User: The target is small ribosomal subunit protein uS10: MSDNQRIRIRLKAFDHRLIDRSTREIVETARRTGAIIRGPILLPTKIERYTVLISPNIDKDARDQYEIRTHKRLVDISEPTDKTVDALMKLDLAAGVDVQIELLNKKSGA

The starting nanobody, numbered sequentially, is: DVQLQESGGGLVQAGGSLRLSCAASGSIFSFVVLGWWRQAPGKEREFVARILDDGSTKLADSVKGRFTISIDSAENTLALQMNRLKPEDTAVYYCFAFNGRKYWGQGTQVTVSS

Modelled complex:
């Protein structure tokens, strides 16, 4: 593991309770390896709205609106070790939480 | 969904060499960890080698100096070069990829005869 790296973890889920539980598991797992945790940060929730006309012969007020909320969290891990990456890949996270993990170099520009 | 396909397994005499390859259905650079695990009959699946997306590698103590893990960016494949093979290396070898989710290949059999 490079000494100049950070680990960035992005979580997405439809269930806010599920994402928060998974985030805690990740943070605790990383902390046990001696890494420094920054976050979790609550990113803006993605909201997708859909309007469906229930019947064409009913007035415009007879509509259903549906929304899908995607909750997002960000965790940055400073000073990760090989044990940190190994622990994260052994972690079993709940179905319904999408987790993306990337290694970031402190000196990497863009 | 990501699919991993191993190739290169087979039967080889002790002291011989094999090269395993793993092709991914998407870009191999989208993963934080790429690696190889193996499972002998009646044993738990065990770590062999992994490479991180920054190029750093780790190998199990039992294979250090004999196995080399690498990425072929032109072919979009993960490779494991296995030299000086021993009967103890006999196992099914699984390609592994991790980006927050775990992906496993179907496995390829490596058999090392005395």
């Amino acid at each position: 593991m490079s000494d100049n790296q950070r680990i960035r973890i992005r979580l997405k889920a439809f269930d806010h309770r599920l994402i928060d539980r998974s985030t805690r598991e990740i943070v605790e797992t990383a902390r046990r390896t001696g890494a420094i945790i920054r976050g979790p940060i609550l990113l803006p929730t993605k909201i997708e709205r859909y309007t469906v006309l229930i019947s064409p012969n009913i007035d415009k007020d007879a509509r259903d609106q549906y929304e899908i909320r995607t909750h997002k969290r960000l965790v940055d891990i400073s000073e990760p070790t090989d044990k940190t990456v190994d622990a994260l890949m052994k972690l079993d996270l709940a179905a319904g939480v999408d987790v993306q993990i990337e290694l970031l170099n402190k000196k990497s520009g863009a | 969904d990501v699919q991993l396909q191993e190739s290169g397994g087979g039967l080889v005499q002790a002291g011989g060499s094999l090269r395993l390859s793993c092709a991914a259905s998407g870009s191999i650079f989208s993963f934080v960890v790429l690696g190889w695990w193996r499972q002998a009959p009646g044993k738990e699946r065990e770590f062999v080698a992994r490479i991180l997306d920054d190029g750093s590698t780790k190998l199990a103590d039992s294979v250090k100096g004999r196995f080399t893990i690498s990425i072929d960016s032109a072919e979009n494949t993960l490779a494991l070069q296995m030299n000086r093979l021993k009967p103890e290396d006999t196992a099914v070898y699984y390609c592994f990829a991790f980006n927050g989710r775990k992906y496993w290949g179907q496995g390829t059999q490596v058999t090392v005869s005395s």

Expert: Every structure and binding outcome here is a prediction from modeling, not a measurement.

User: Would the binder substitution F98L help or hurt the interaction?

Expert: It is predicted to hurt. In CDR3, F98 lies against the target's L88, M89 and I101, bridging a helix and a strand. The mutant has no reliable placement, perhaps because leucine cannot cover that hydrophobic patch as the ring does.

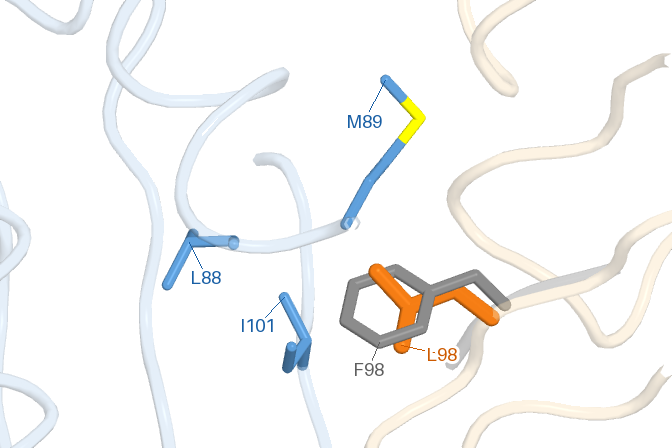
F98L beside target L88, M89 and I101, with the old side chain gray, the new one orange and target residues blue. Here and below, any dashes link polar atoms that lie close in one sampled model; only those that persist from model to model count as bonds in the text.

User: Quick sanity check on K102E: gain, loss, or wash?

Expert: A large predicted loss. K102 in CDR3 hydrogen-bonds to the backbone of target M89 and K90 and forms a salt bridge with D92. The mutant's pose is uncertain, but glutamate cannot donate those bonds and would probably repel D92.

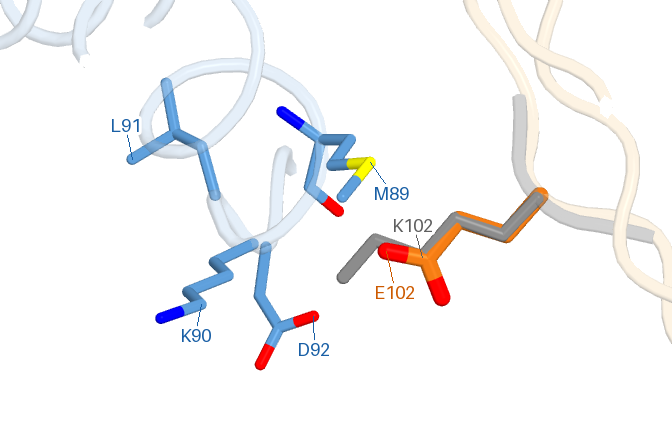
K102E, overlaid on the earlier pose, with target M89, K90, L91 and D92.

User: Would V33L bind any differently from the baseline, still the starting design?

Expert: Yes, far more weakly in the prediction. V33 in CDR1 rests against target M89. The mutant finds no convincing fit, which suggests there is little room for a longer side chain.

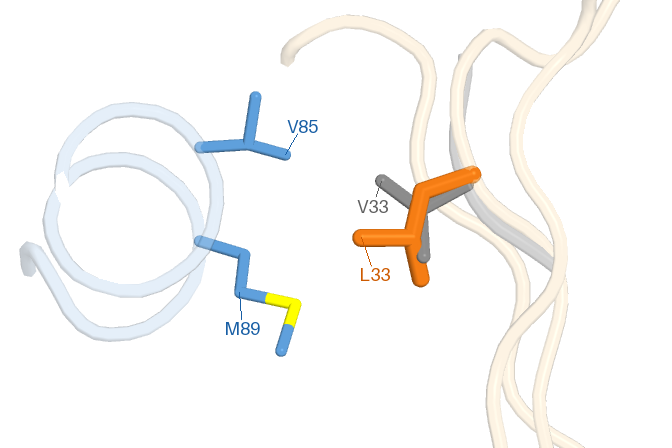
V33L, overlaid on the earlier pose, with target V85 and M89.

User: Should I expect F98I to boost binding?

Expert: No, expect a steep decline. Nothing dependable replaces the ring's contacts with target L88, M89 and I101. Isoleucine and leucine are both hydrophobic, so size and shape appear to matter too.

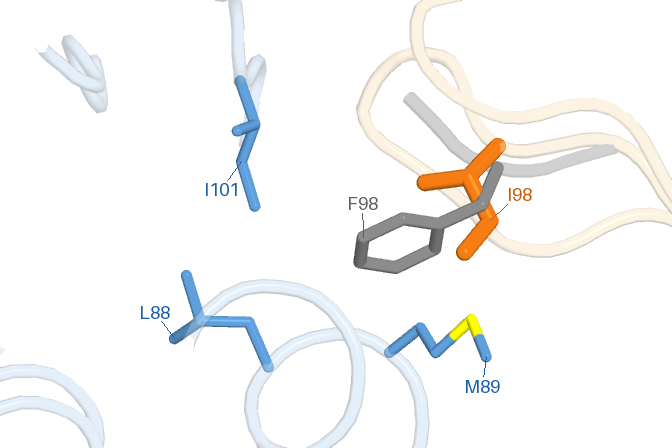
F98I, overlaid on the earlier pose, with target L88, M89 and I101.

User: Does N99M make the binder stick better?

Expert: No, predicted binding is much worse. N99 in CDR3 makes a backbone-to-backbone hydrogen bond with target I101. Methionine has the same backbone groups, so that contact alone doesn't explain why the mutant cannot be placed reliably.

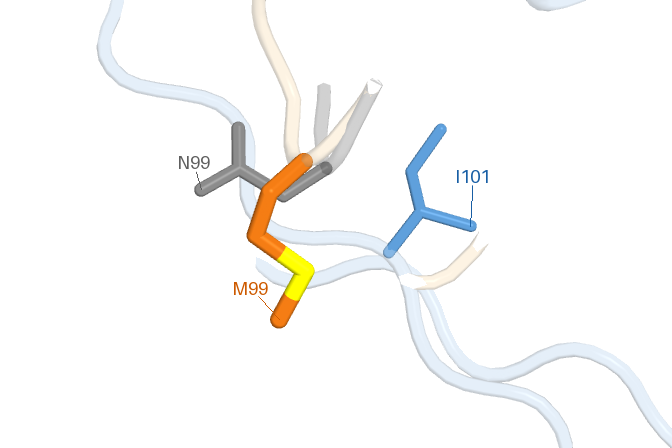
N99M, overlaid on the earlier pose, with target I101.

User: Tell me whether D54E affects binding.

Expert: It seems to: modeled binding improves, and this mutant becomes the baseline. D54 in CDR2 hydrogen-bonds to target Q5, whereas E54 sits near the like-charged D82, hardly an advantage in itself. The gain may come from its neighbors: binder L52 now meets target D82 and V85, and S56 hydrogen-bonds to D82, although R50 loses its salt bridge to that residue.

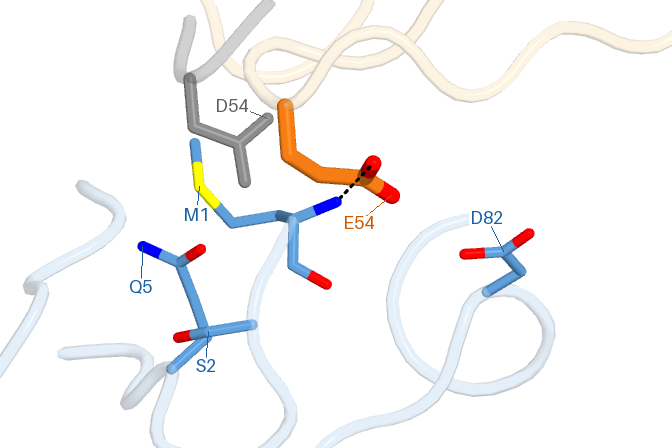
D54E with target M1, S2, Q5 and D82.

User: Would L52N help or hurt?

Expert: It is predicted to hurt badly. L52 in CDR2 leans on D82 and V85 of the target helix. The mutant has no trustworthy pose, and a shorter, polar amide is probably a poor partner for V85.

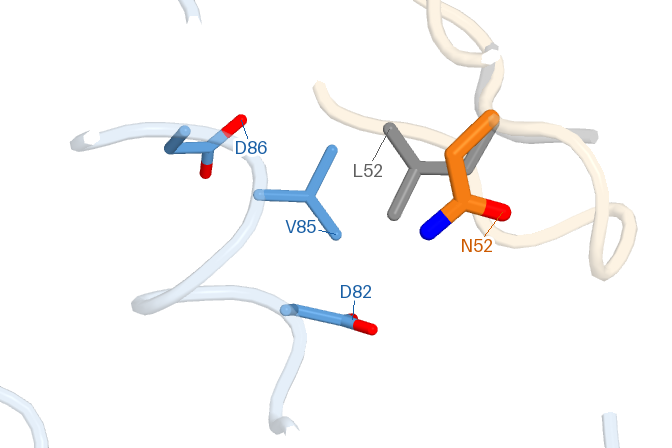
L52N, overlaid on the earlier pose, with target D82, V85 and D86.

User: And G100H: gain, loss, or wash?

Expert: A heavy computed loss. G100 in CDR3 only grazes target V99 and I101, and with histidine the model cannot settle on a complex. Glycine may allow a close approach or a backbone bend that a side chain disrupts.

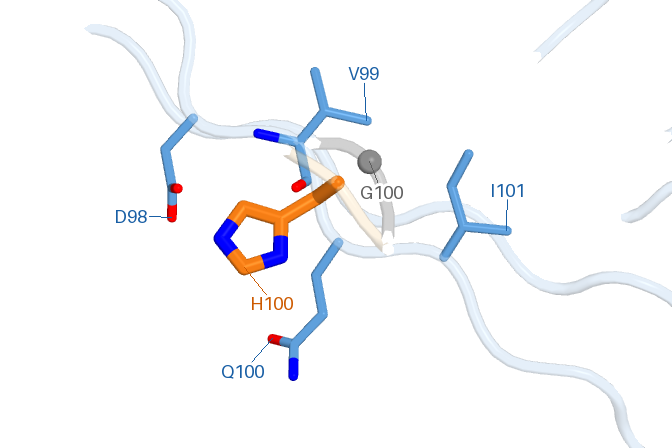
G100H, overlaid on the earlier pose, with target D98, V99, Q100 and I101.

User: Would G100W bind any differently from the baseline?

Expert: Yes, the prediction is much weaker binding. Glycine's light touch on target V99 and I101 gives way to an uncertain arrangement. Tryptophan offers ample hydrophobic surface, but the loop apparently cannot accommodate it.

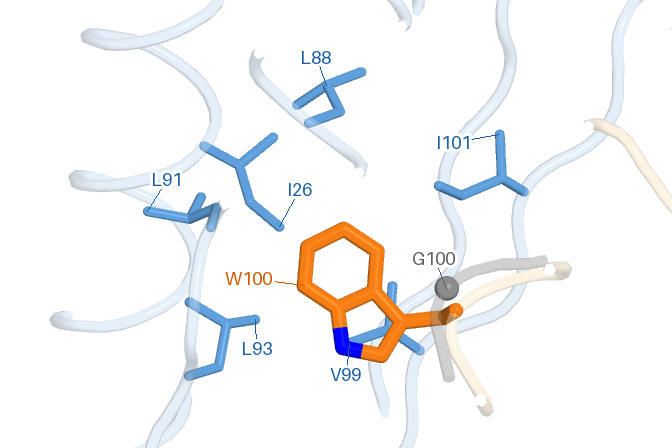
G100W with target I26, L88, L91, L93, V99 and I101.

User: Should I expect a boost from N99F?

Expert: No, expect a sharp drop. As with methionine, no reliable pose preserves the backbone bond to target I101. Large hydrophobic side chains may disturb this part of CDR3, though the contacts don't show how.

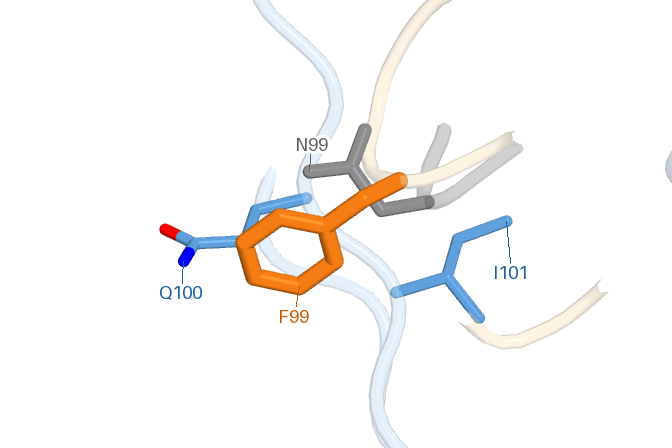
N99F, overlaid on the earlier pose, with target Q100 and I101.

User: Do D53N and K58A together make the binder stick better?

Expert: Yes, predicted binding improves, and both CDR2 substitutions join D54E in the baseline. N53 keeps the aspartate's contact with target L103. K58 only brushes target D86 by this stage, and A58 has no steady partner. Removing a charge beside hydrophobic L103 could help, but neither substitution appears alone, so neither can take the credit.

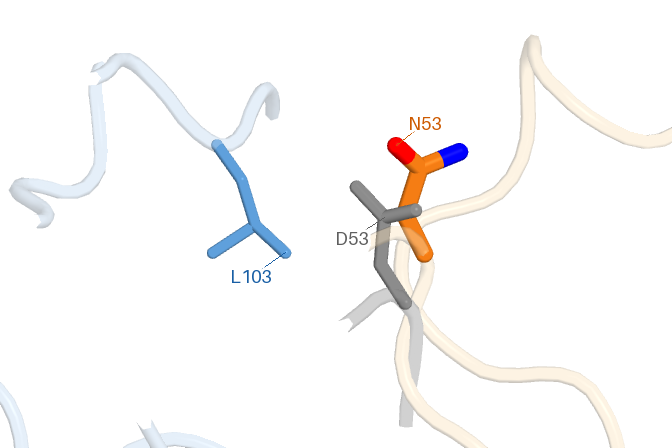
D53N with target L103.

User: Tell me whether V32D affects binding.

Expert: It seems to: computed binding weakens greatly. V32 in CDR1 sits against I101, E102 and L103 of the target strand. The mutant lacks a credible pose, plausibly because it puts a negative charge among two hydrophobic side chains and a glutamate.

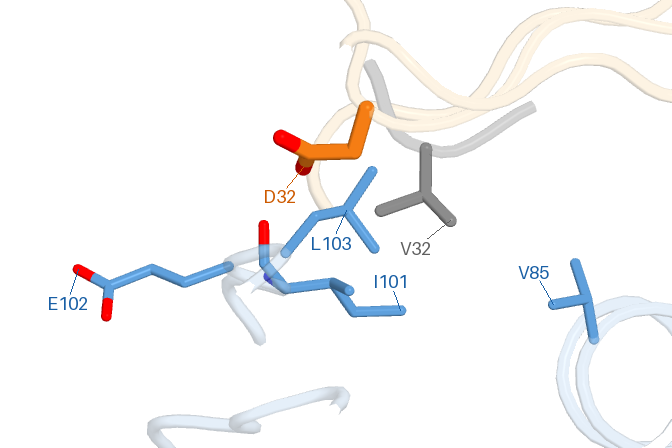
V32D with target V85, I101, E102 and L103.

User: Would G100Y help or hurt?

Expert: It hurts considerably in the model. Where glycine skims target V99 and I101, tyrosine yields no well-defined complex. Like histidine and tryptophan, it may be too bulky for this part of the loop.

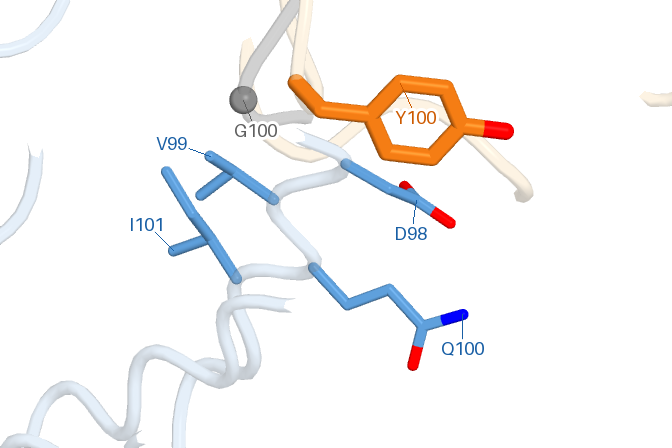
G100Y with target D98, V99, Q100 and I101.

User: Is R101N a gain, a loss, or a wash?

Expert: A predicted wash, so the baseline keeps R101. This CDR3 arginine only lightly contacts target V97 and D98 here, while asparagine hydrogen-bonds to D98. Binder E54 also shifts from target Q5 to M1. A positive charge at binder position 101 seems dispensable.

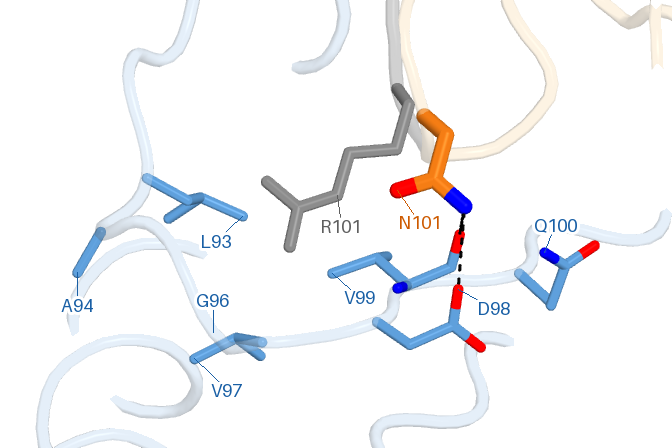
R101N with target L93, A94, G96, V97, D98, V99 and Q100.

User: Would G100L bind any differently from the baseline?

Expert: Yes, it is expected to bind far more weakly. Leucine reaches well beyond glycine, touching target I9, I26, L88, L93, V99 and I101, and binder N99 adds contact with I101. However, binder V32 loses L103, framework W37 loses M89, and F98 loses I101. The new side chain seems to make room for itself at the expense of the existing interface.

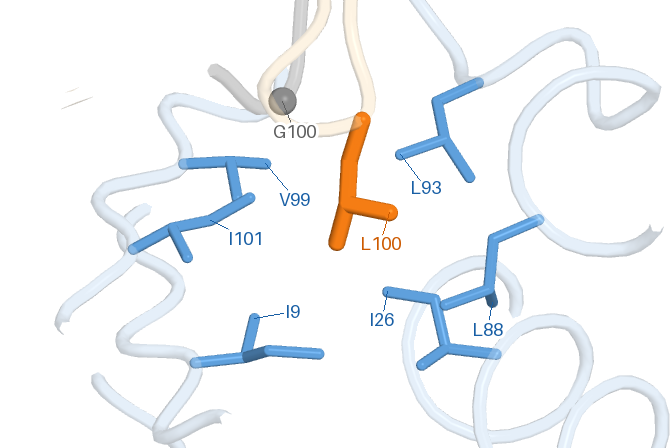
G100L with target I9, I26, L88, L93, V99 and I101.

User: Should I expect F98L with K102R to boost binding?

Expert: No, expect a major decline. In the baseline, F98 covers target L88, M89 and I101, while K102 bonds to the M89 backbone and touches K90. The mutant has no dependable pose. Arginine keeps the charge, but its own effect is unclear, since F98L is already unfavorable in the starting design.

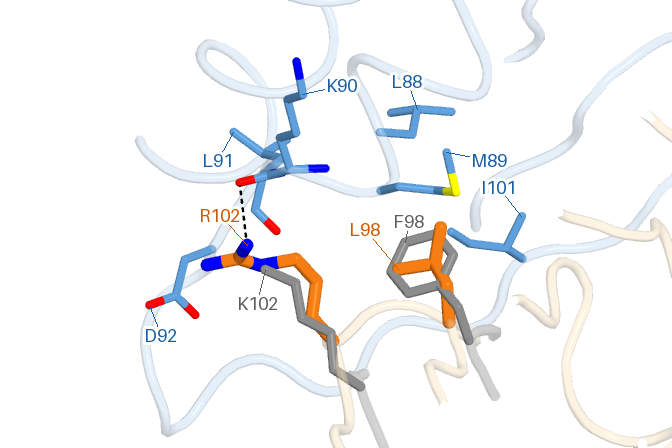
F98L and K102R with target L88, M89, K90, L91, D92 and I101.

User: Does E54Y make the binder stick better?

Expert: Yes, modeled binding improves, and Y54 enters the baseline. E54 contacts target Q5, whereas tyrosine lies against S2 and L103 and hydrogen-bonds to D82. It probably suits this spot by combining a broad ring with a hydrogen-bond donor, while removing a negative charge near D82.

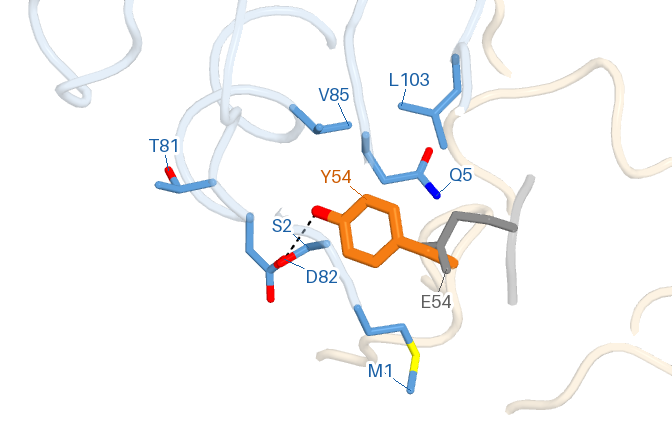
E54Y with target M1, S2, Q5, T81, D82, V85 and L103.

User: Tell me whether F98L affects binding in this baseline.

Expert: It seems to: predicted binding falls sharply. F98 still spans target L88, M89 and I101, and leucine again leaves the pose unresolved. The CDR2 substitutions apparently don't compensate for losing the ring.

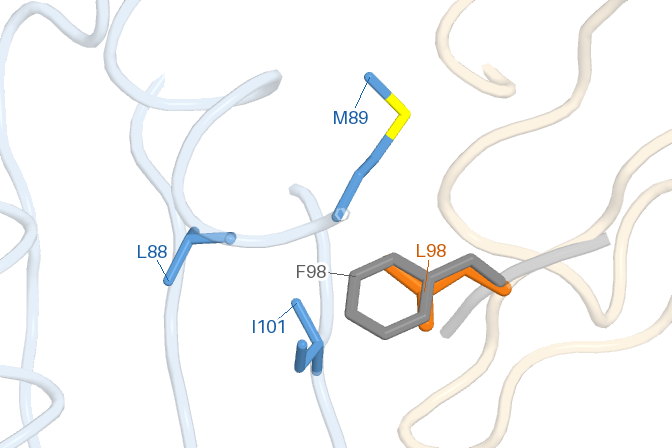
F98L with target L88, M89 and I101.

User: Which design is best overall?

Expert: The one carrying D53N, D54Y and K58A. It is predicted to bind far better than the start, with moderate confidence in the modeled interface. Its sequence is: DVQLQESGGGLVQAGGSLRLSCAASGSIFSFVVLGWWRQAPGKEREFVARILNYGSTALADSVKGRFTISIDSAENTLALQMNRLKPEDTAVYYCFAFNGRKYWGQGTQVTVSS

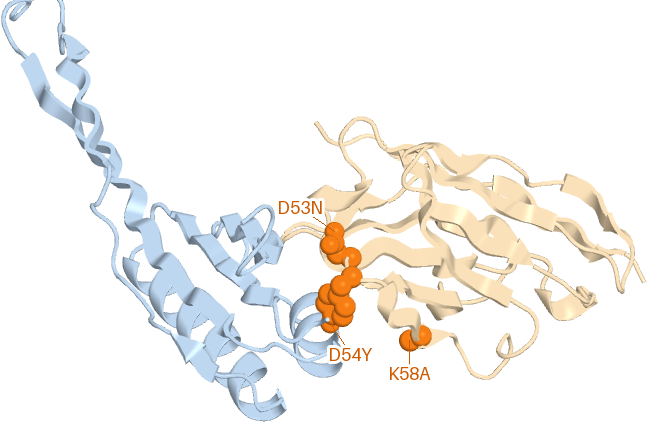
The final complex, with the target pale blue, the binder pale orange and side chains that differ from the start as orange spheres.

User: What does this target want from a binder?

Expert: The predictions favor close hydrophobic coverage of its V85, L88, M89, I101 and L103. On the binder, that means an aromatic ring at F98, compact valines at 32 and 33, and leucine at 52, with W37 and F96 also meeting target M89. They favor keeping N99, whose backbone bonds to target I101, and glycine at 100.

Around that core, the target's acidic residues suit donors and positive charges: binder Y54 and S56 for D82, R50 for D86, and K102 for D92 and the M89 backbone. Arginine or asparagine serves at binder position 101, opposite target D98. CDR2 offers the room for predicted improvement, through tyrosine at 54 and the N53 and A58 pair.

The predictions argue against acidic residues at binder positions 32 and 102, asparagine at 52, leucine at 33, leucine or isoleucine at 98, and bulky side chains at 99 or 100, even one that adds hydrophobic contacts.